Interviewer: The target is the major membrane immunogen, a membrane-anchored lipoprotein from Polynucleobacter: MNKYTILIMLFSTCLIAACSKSDNTKLSAEKSLELSKKCSDQSIIAFKQLGFKVGTTDFYENHYNNKLNKCFILIQSPIATASANKQLIDAFELKSYAYWEVRFDNKKLENAFQVCEITIPNEPKKLCKSADDFDKFVSAYMNE

The starting nanobody, numbered sequentially along its chain, is: EVQLVESGGGLVQAGGSLRLSCVASGITVSSETLAWYRQPPGNERDWVATIHKENPVYADSVKGRFTVSRDNAKNTLYLQMNSLEPEDTATYYCWDFDKNIWGQGTLVTVSS

Co-folded model of the target and the binder:
Amino acid sequence: MNKYTILIMLFSTCLIAACSKSDNTKLSAEKSLELSKKCSDQSIIAFKQLGFKVGTTDFYENHYNNKLNKCFILIQSPIATASANKQLIDAFELKSYAYWEVRFDNKKLENAFQVCEITIPNEPKKLCKSADDFDKFVSAYMNE
Amino acid sequence: EVQLVESGGGLVQAGGSLRLSCVASGITVSSETLAWYRQPPGNERDWVATIHKENPVYADSVKGRFTVSRDNAKNTLYLQMNSLEPEDTATYYCWDFDKNIWGQGTLVTVSS
């Protein structure tokens, strides 16, 4: 049974509302997949454009947030010269939404300095308190 | 409460091997980004290796000699250290990058 035969049967038997909803749901799913693919493609561009390299300890995850209609990249640098960090960034606009960093104290077991900032564009900067606070904030952008 | 506890350090002759363990509680090692660091006596803490998912990455000084692995059933991160050199003498720490939690360290001494 070919693609057109199935489509014709669906259109010819639908109530206007049910048919429109079924077609809109299929088109919405296809659009969502397309946006996710565009977000994935842009995320590797953003990663490199921000100076990170594939195949190092730096890594990223990307997510297209349907509520915000934005592509987010979460970049994680577990090794930097004197620090480690996480950054949540809009992958197209390259605007930071959140930043977490720890700076190592070479003579102490526990790091002495931690920075945790919520930097949503056009909003006042807020401070967060820990890697856990950062992760909870980021979860709303990366999982919804 | 998240805890990381290292063990397996000791005295070993150059050319020898040791396996370090980092037993975790309060986290699942398979879902975390974990690292090994070391601090030679009187020196700065140096990165040794990081594992994210199934992808380990190593410092140049240990490539080919050290291997990171996990045992998910024991919730444990391992560092297999082969062909040890006196320069590998250090206190070795495991670190949970996601939680920013360190273990207490385990001392490795490599004698000539």

Designer: All structures and binding effects here are computed estimates, untested by experiment.

Interviewer: What do H52→K in CDR2 and N100→S in CDR3 do in the first round?

Designer: Computed binding goes down sharply. In the parent sequence, H52 rests against the target's F59, and N100 against its W100 and V102. The mutant has no reliable docked position, so I can't trace the loss to either mutation.

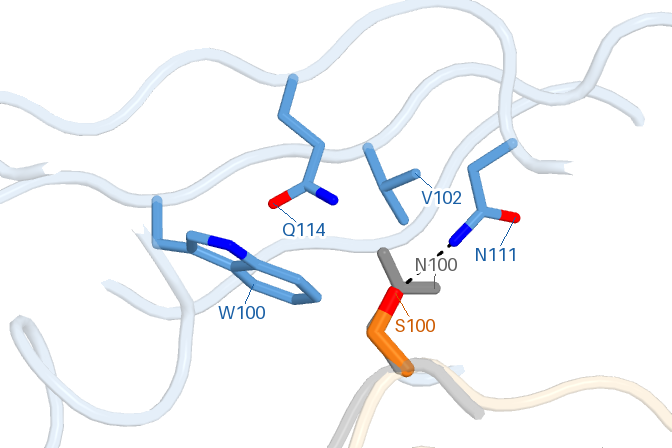
N100→S near the target's W100, V102, N111 and Q114, with the old side chain gray, the new one orange and target residues blue. Only one of the repeated predictions is pictured each time, with dashes for its possible hydrogen bonds; the description keeps to bonds found in a majority of the models.

Interviewer: What about H52→F with W95→Q, F97→Q and N100→I?

Designer: That ranks far lower, again without a dependable pose. The binder's W95 normally covers the target's P78, A84, V102 and F104, while F97 lies across Q76 through P78, A84 through K86, and W100. Polar glutamines probably suit this largely hydrophobic surface poorly, though the other mutations may contribute.

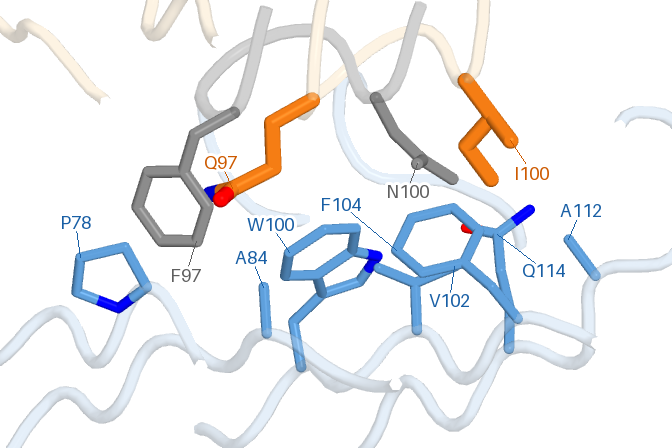
F97→Q and N100→I near the target's P78, A84, W100, V102 and F104.

Interviewer: And T50→M in CDR2, with F97→Y, D98→W and N100→I?

Designer: The set is predicted to be harmful. M50 and I100 reach more of the target, but Y97 touches only its P78 and I79. W98 takes over part of F97's old site and lacks D98's backbone hydrogen bond to the target's K86. The binder's Q39 also loses its bond to the target's N106. The two large rings may be rearranging a loop that already fits.

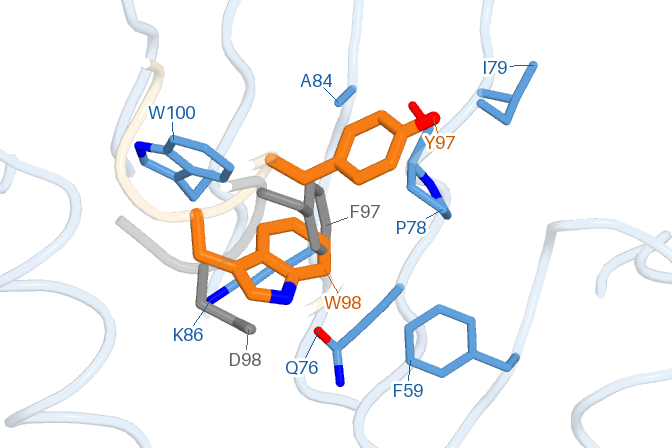
F97→Y and D98→W among the target's Q76, P78, I79, K86 and W100.

Interviewer: How do H52→L, W95→F, F97→P and K99→R fare?

Designer: They are computed to be very unfavorable, and no convincing complex forms. Phenylalanine is smaller than tryptophan, while proline removes an aromatic ring and constrains the backbone. Either could disturb CDR3's fit, but nothing separates these mutations.

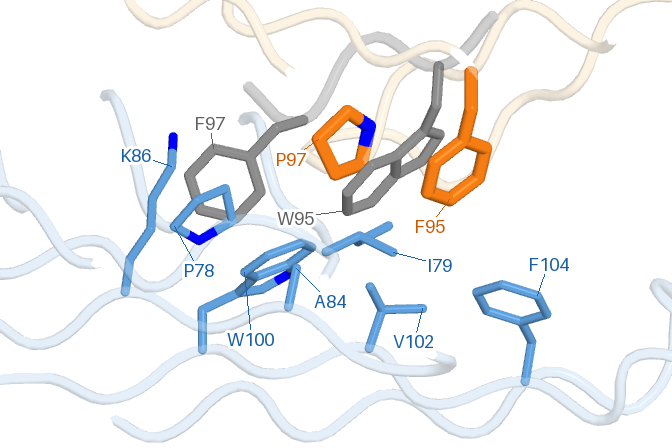
F97→P and W95→F near the target's P78, A84, K86, W100 and F104.

Interviewer: Suppose we pair T33→Y in CDR1 with H52→F.

Designer: Computed binding goes down. Both positions still meet the target's F59, and Y33 keeps P78 while adding a hydrogen bond to the target's T57 backbone. However, the binder's T50 loses its hold on P78. Crowding is possible, though the contacts don't settle it.

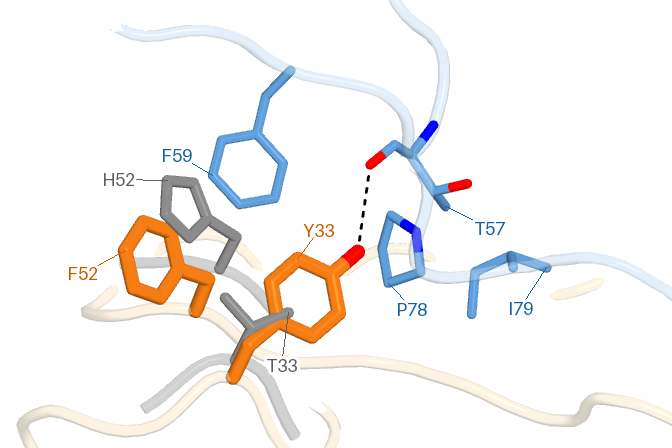
T33→Y and H52→F beside the target's T57, F59, P78 and I79.

Interviewer: What happens with T33→D and F97→Y?

Designer: The pair is predicted to be very harmful, leaving the pose uncertain. Aspartate would put a charge where T33 meets the target's nonpolar F59 and P78, and tyrosine adds a hydroxyl to a closely surrounded ring. Either could be costly.

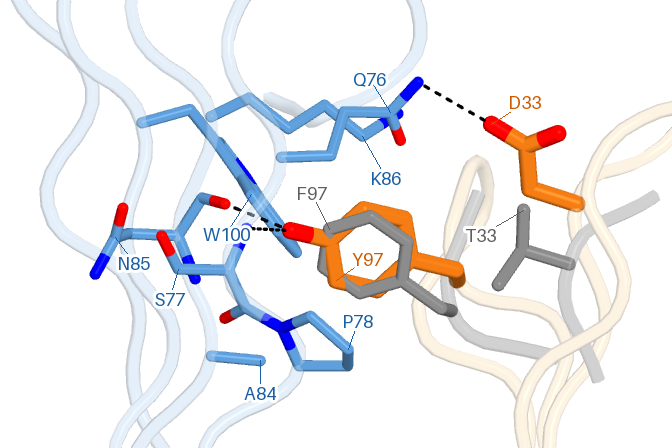
F97→Y and T33→D, with the target's Q76, P78, A84, K86 and W100.

Interviewer: And T50→M alone?

Designer: Computed binding goes up. Threonine touches only the target's P78, whereas methionine also reaches its T57 and I79. The binder's framework Y37 gains contact with I79 too. A longer, flexible, nonpolar side chain seems to fill this space better, so the earlier loss with M50 probably comes from its companions. It joins the parent sequence.

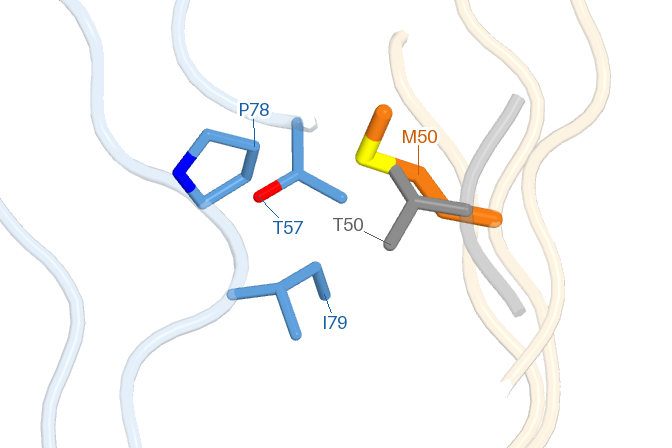
T50→M beside the target's T57, P78 and I79.

Interviewer: Next come V57→T in CDR2 and D98→N.

Designer: These rank higher, and both carry forward. The binder's residue 57 still touches the target's T57, and residue 98 keeps its backbone bond to K86. The new feature is a salt bridge from the binder's K99 to the target's D132. Removing the adjacent negative charge may free that lysine, though this round can't apportion the gain.

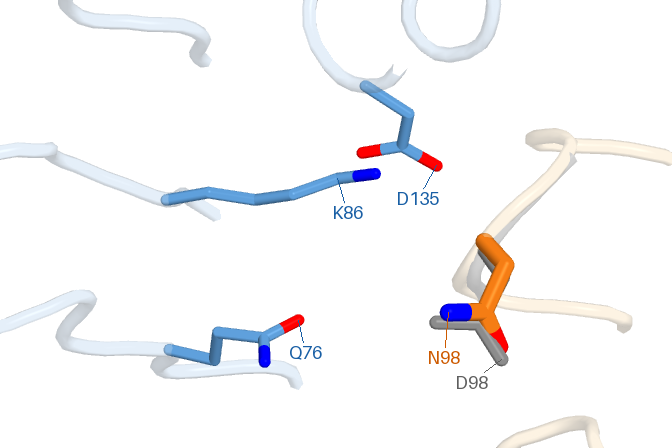
D98→N near the target's Q76, K86 and D135.

Interviewer: What do H52→I and F97→L give?

Designer: Computed binding falls steeply, and the binder has no trustworthy placement. Both replacements are hydrophobic, but neither offers a flat ring. Leucine may not cover F97's broad site, or isoleucine may sit badly against the target's F59.

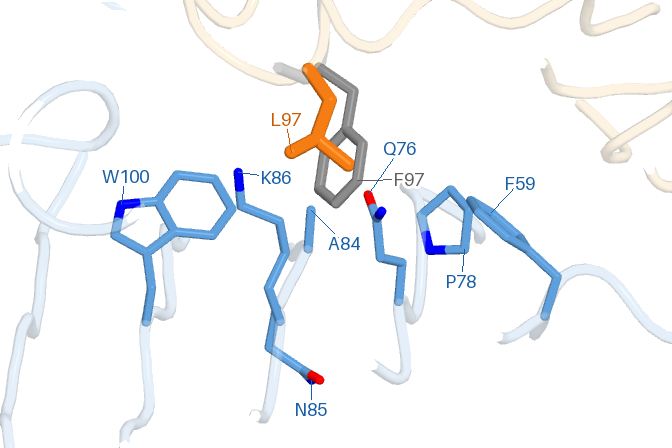
F97→L near the target's Q76, P78, A84, K86 and W100.

Interviewer: How about T33→V, H52→R, T57→Q and N100→D?

Designer: The combination is predicted to be helpful and becomes the parent sequence. V33 and R52 preserve the old contacts. Q57, longer than threonine, hydrogen bonds to the backbone of the target's T56 and T57. D100 stays against the target's W100, reaches V102 and bonds to N111. In the framework, Y37 gains the target's F104, and R45 trades N106 for a bond to D105's backbone. The added polar contacts may help, but the credit belongs to the group.

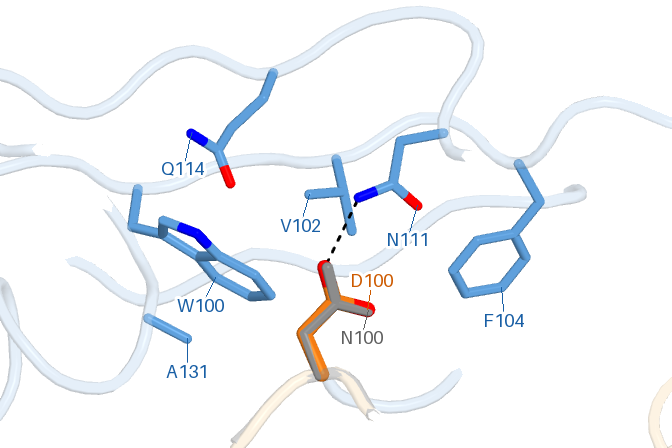
N100→D near the target's W100, V102, F104 and N111.

Interviewer: What if we put the aspartate back with N98→D?

Designer: That is computed to be unfavorable. The backbone bond to the target's K86 survives, but the binder's K99 loses its salt bridge to D132, and W95 loses the target's P78. This isolates a preference for asparagine, plausibly because aspartate competes for K99 or is repelled by the target's nearby D135. N98 stays.

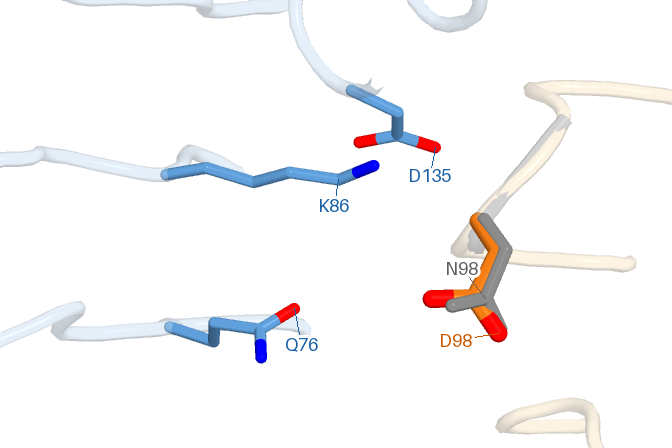
N98→D near the target's Q76, K86 and D135.

Interviewer: And R52→F by itself?

Designer: It ranks much lower. Both side chains touch the target's F59. Farther away, the binder's Y37 loses the target's F104 while R45 picks it up, and Q39 switches its bond from N106 to K107. Arginine may offer a cation–π attraction to F59 or complement the target's nearby E61, but the contacts alone don't explain so large a drop.

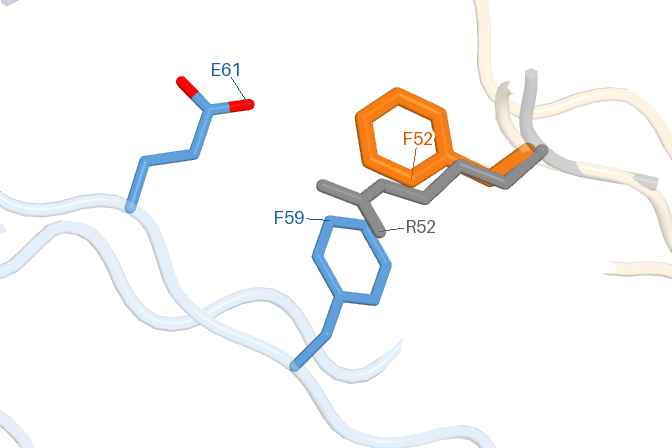
R52→F beside the target's F59 and E61.

Interviewer: What does Q57→Y do?

Designer: It is predicted to be harmless, with no clear gain. Tyrosine gives up glutamine's hydrogen bonds and lies against the target's T56 and T57, so packing apparently compensates. The parent sequence keeps Q57.

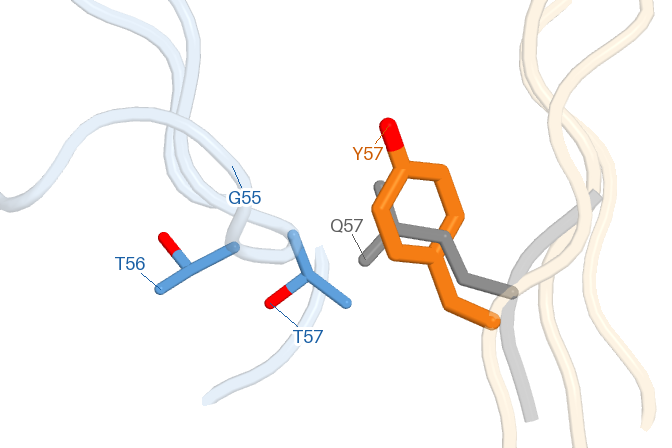
Q57→Y beside the target's G55, T56 and T57.

Interviewer: Consider Q57→L, W95→L, F97→A and D100→L.

Designer: Computed binding goes down a long way, and the binder shifts position. L95 only grazes the target's P78, while A97 touches just F59 and P78. L100 moves toward P78 and A84 and has no bond to N111, and L57 loses glutamine's hydrogen bonds. Shrinking both CDR3 aromatics probably removes the anchor, although neither is tested alone.

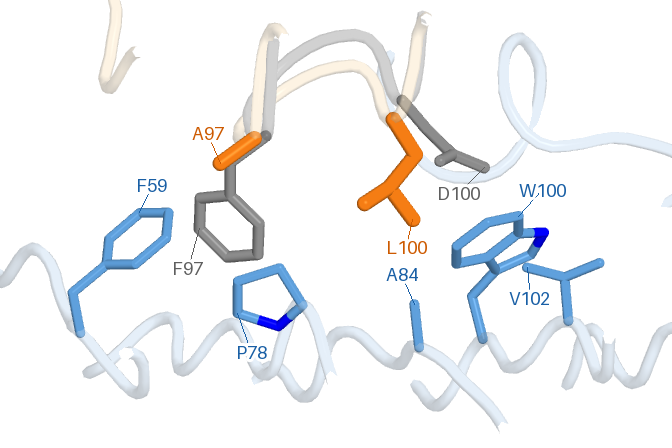
F97→A and D100→L near the target's F59, P78, A84, W100 and V102, with the old binder laid onto the new pose.

Interviewer: And R52→E, Q57→L, F97→W and K99→Y?

Designer: Together they are computed to be strongly unfavorable. W97 keeps phenylalanine's contacts and adds a hydrogen bond to the target's Q76, so the trouble may lie elsewhere. Y99 gives up the salt bridge, L57 lacks the hydrogen bonds, and E52 reverses the charge beside the target's F59. The binder's R45 also loses its bonds to the target's D105 and K108 backbone.

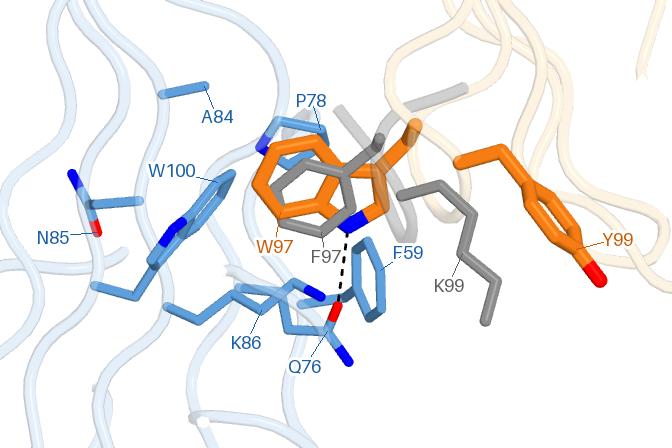
F97→W and K99→Y, with the target's Q76, P78, A84, K86 and W100.

Interviewer: Which design comes out best overall?

Designer: The one carrying T33→V, T50→M, H52→R, V57→Q, D98→N and N100→D. It ranks far higher than the start, with a confidently predicted interface. Its sequence is: EVQLVESGGGLVQAGGSLRLSCVASGITVSSEVLAWYRQPPGNERDWVAMIRKENPQYADSVKGRFTVSRDNAKNTLYLQMNSLEPEDTATYYCWDFNKDIWGQGTLVTVSS

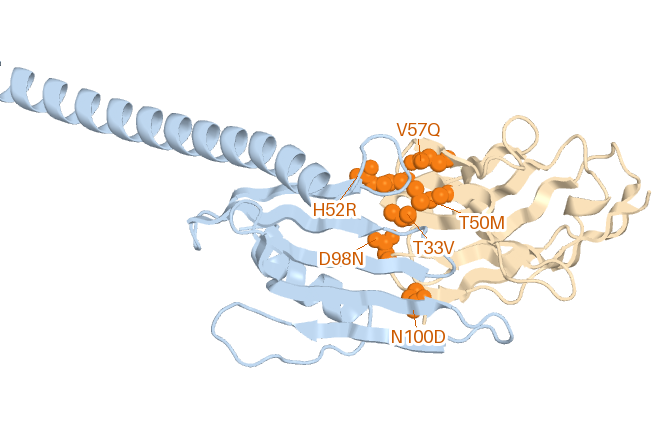
The whole final complex, with the target pale blue, the binder pale orange and side chains that differ from the start as orange spheres.

Interviewer: So what does this target want from a binder?

Designer: The predictions favor an aromatic center, with the binder's W95 and F97 covering the target's surface around P78, A84, W100 and F104. Every variant replacing F97 ranks lower, though always with other mutations present. Beside that center, they favor flexible, nonpolar methionine at binder position 50 and arginine at 52, with small valine at 33 fitting well.

At the edges, they favor neutral N98 next to positive K99, which pairs with the target's D132. The binder's D100 supplies a hydrogen bond, and position 57 accepts glutamine or tyrosine. Framework residues Y37, Q39, R45, W47 and W102 also carry the interface, so their contacts are worth preserving.

The predictions argue against aspartate at binder position 98, phenylalanine at 52 and, less specifically, combinations that shrink the CDR3 aromatics or remove the charges and hydrogen bonds around them.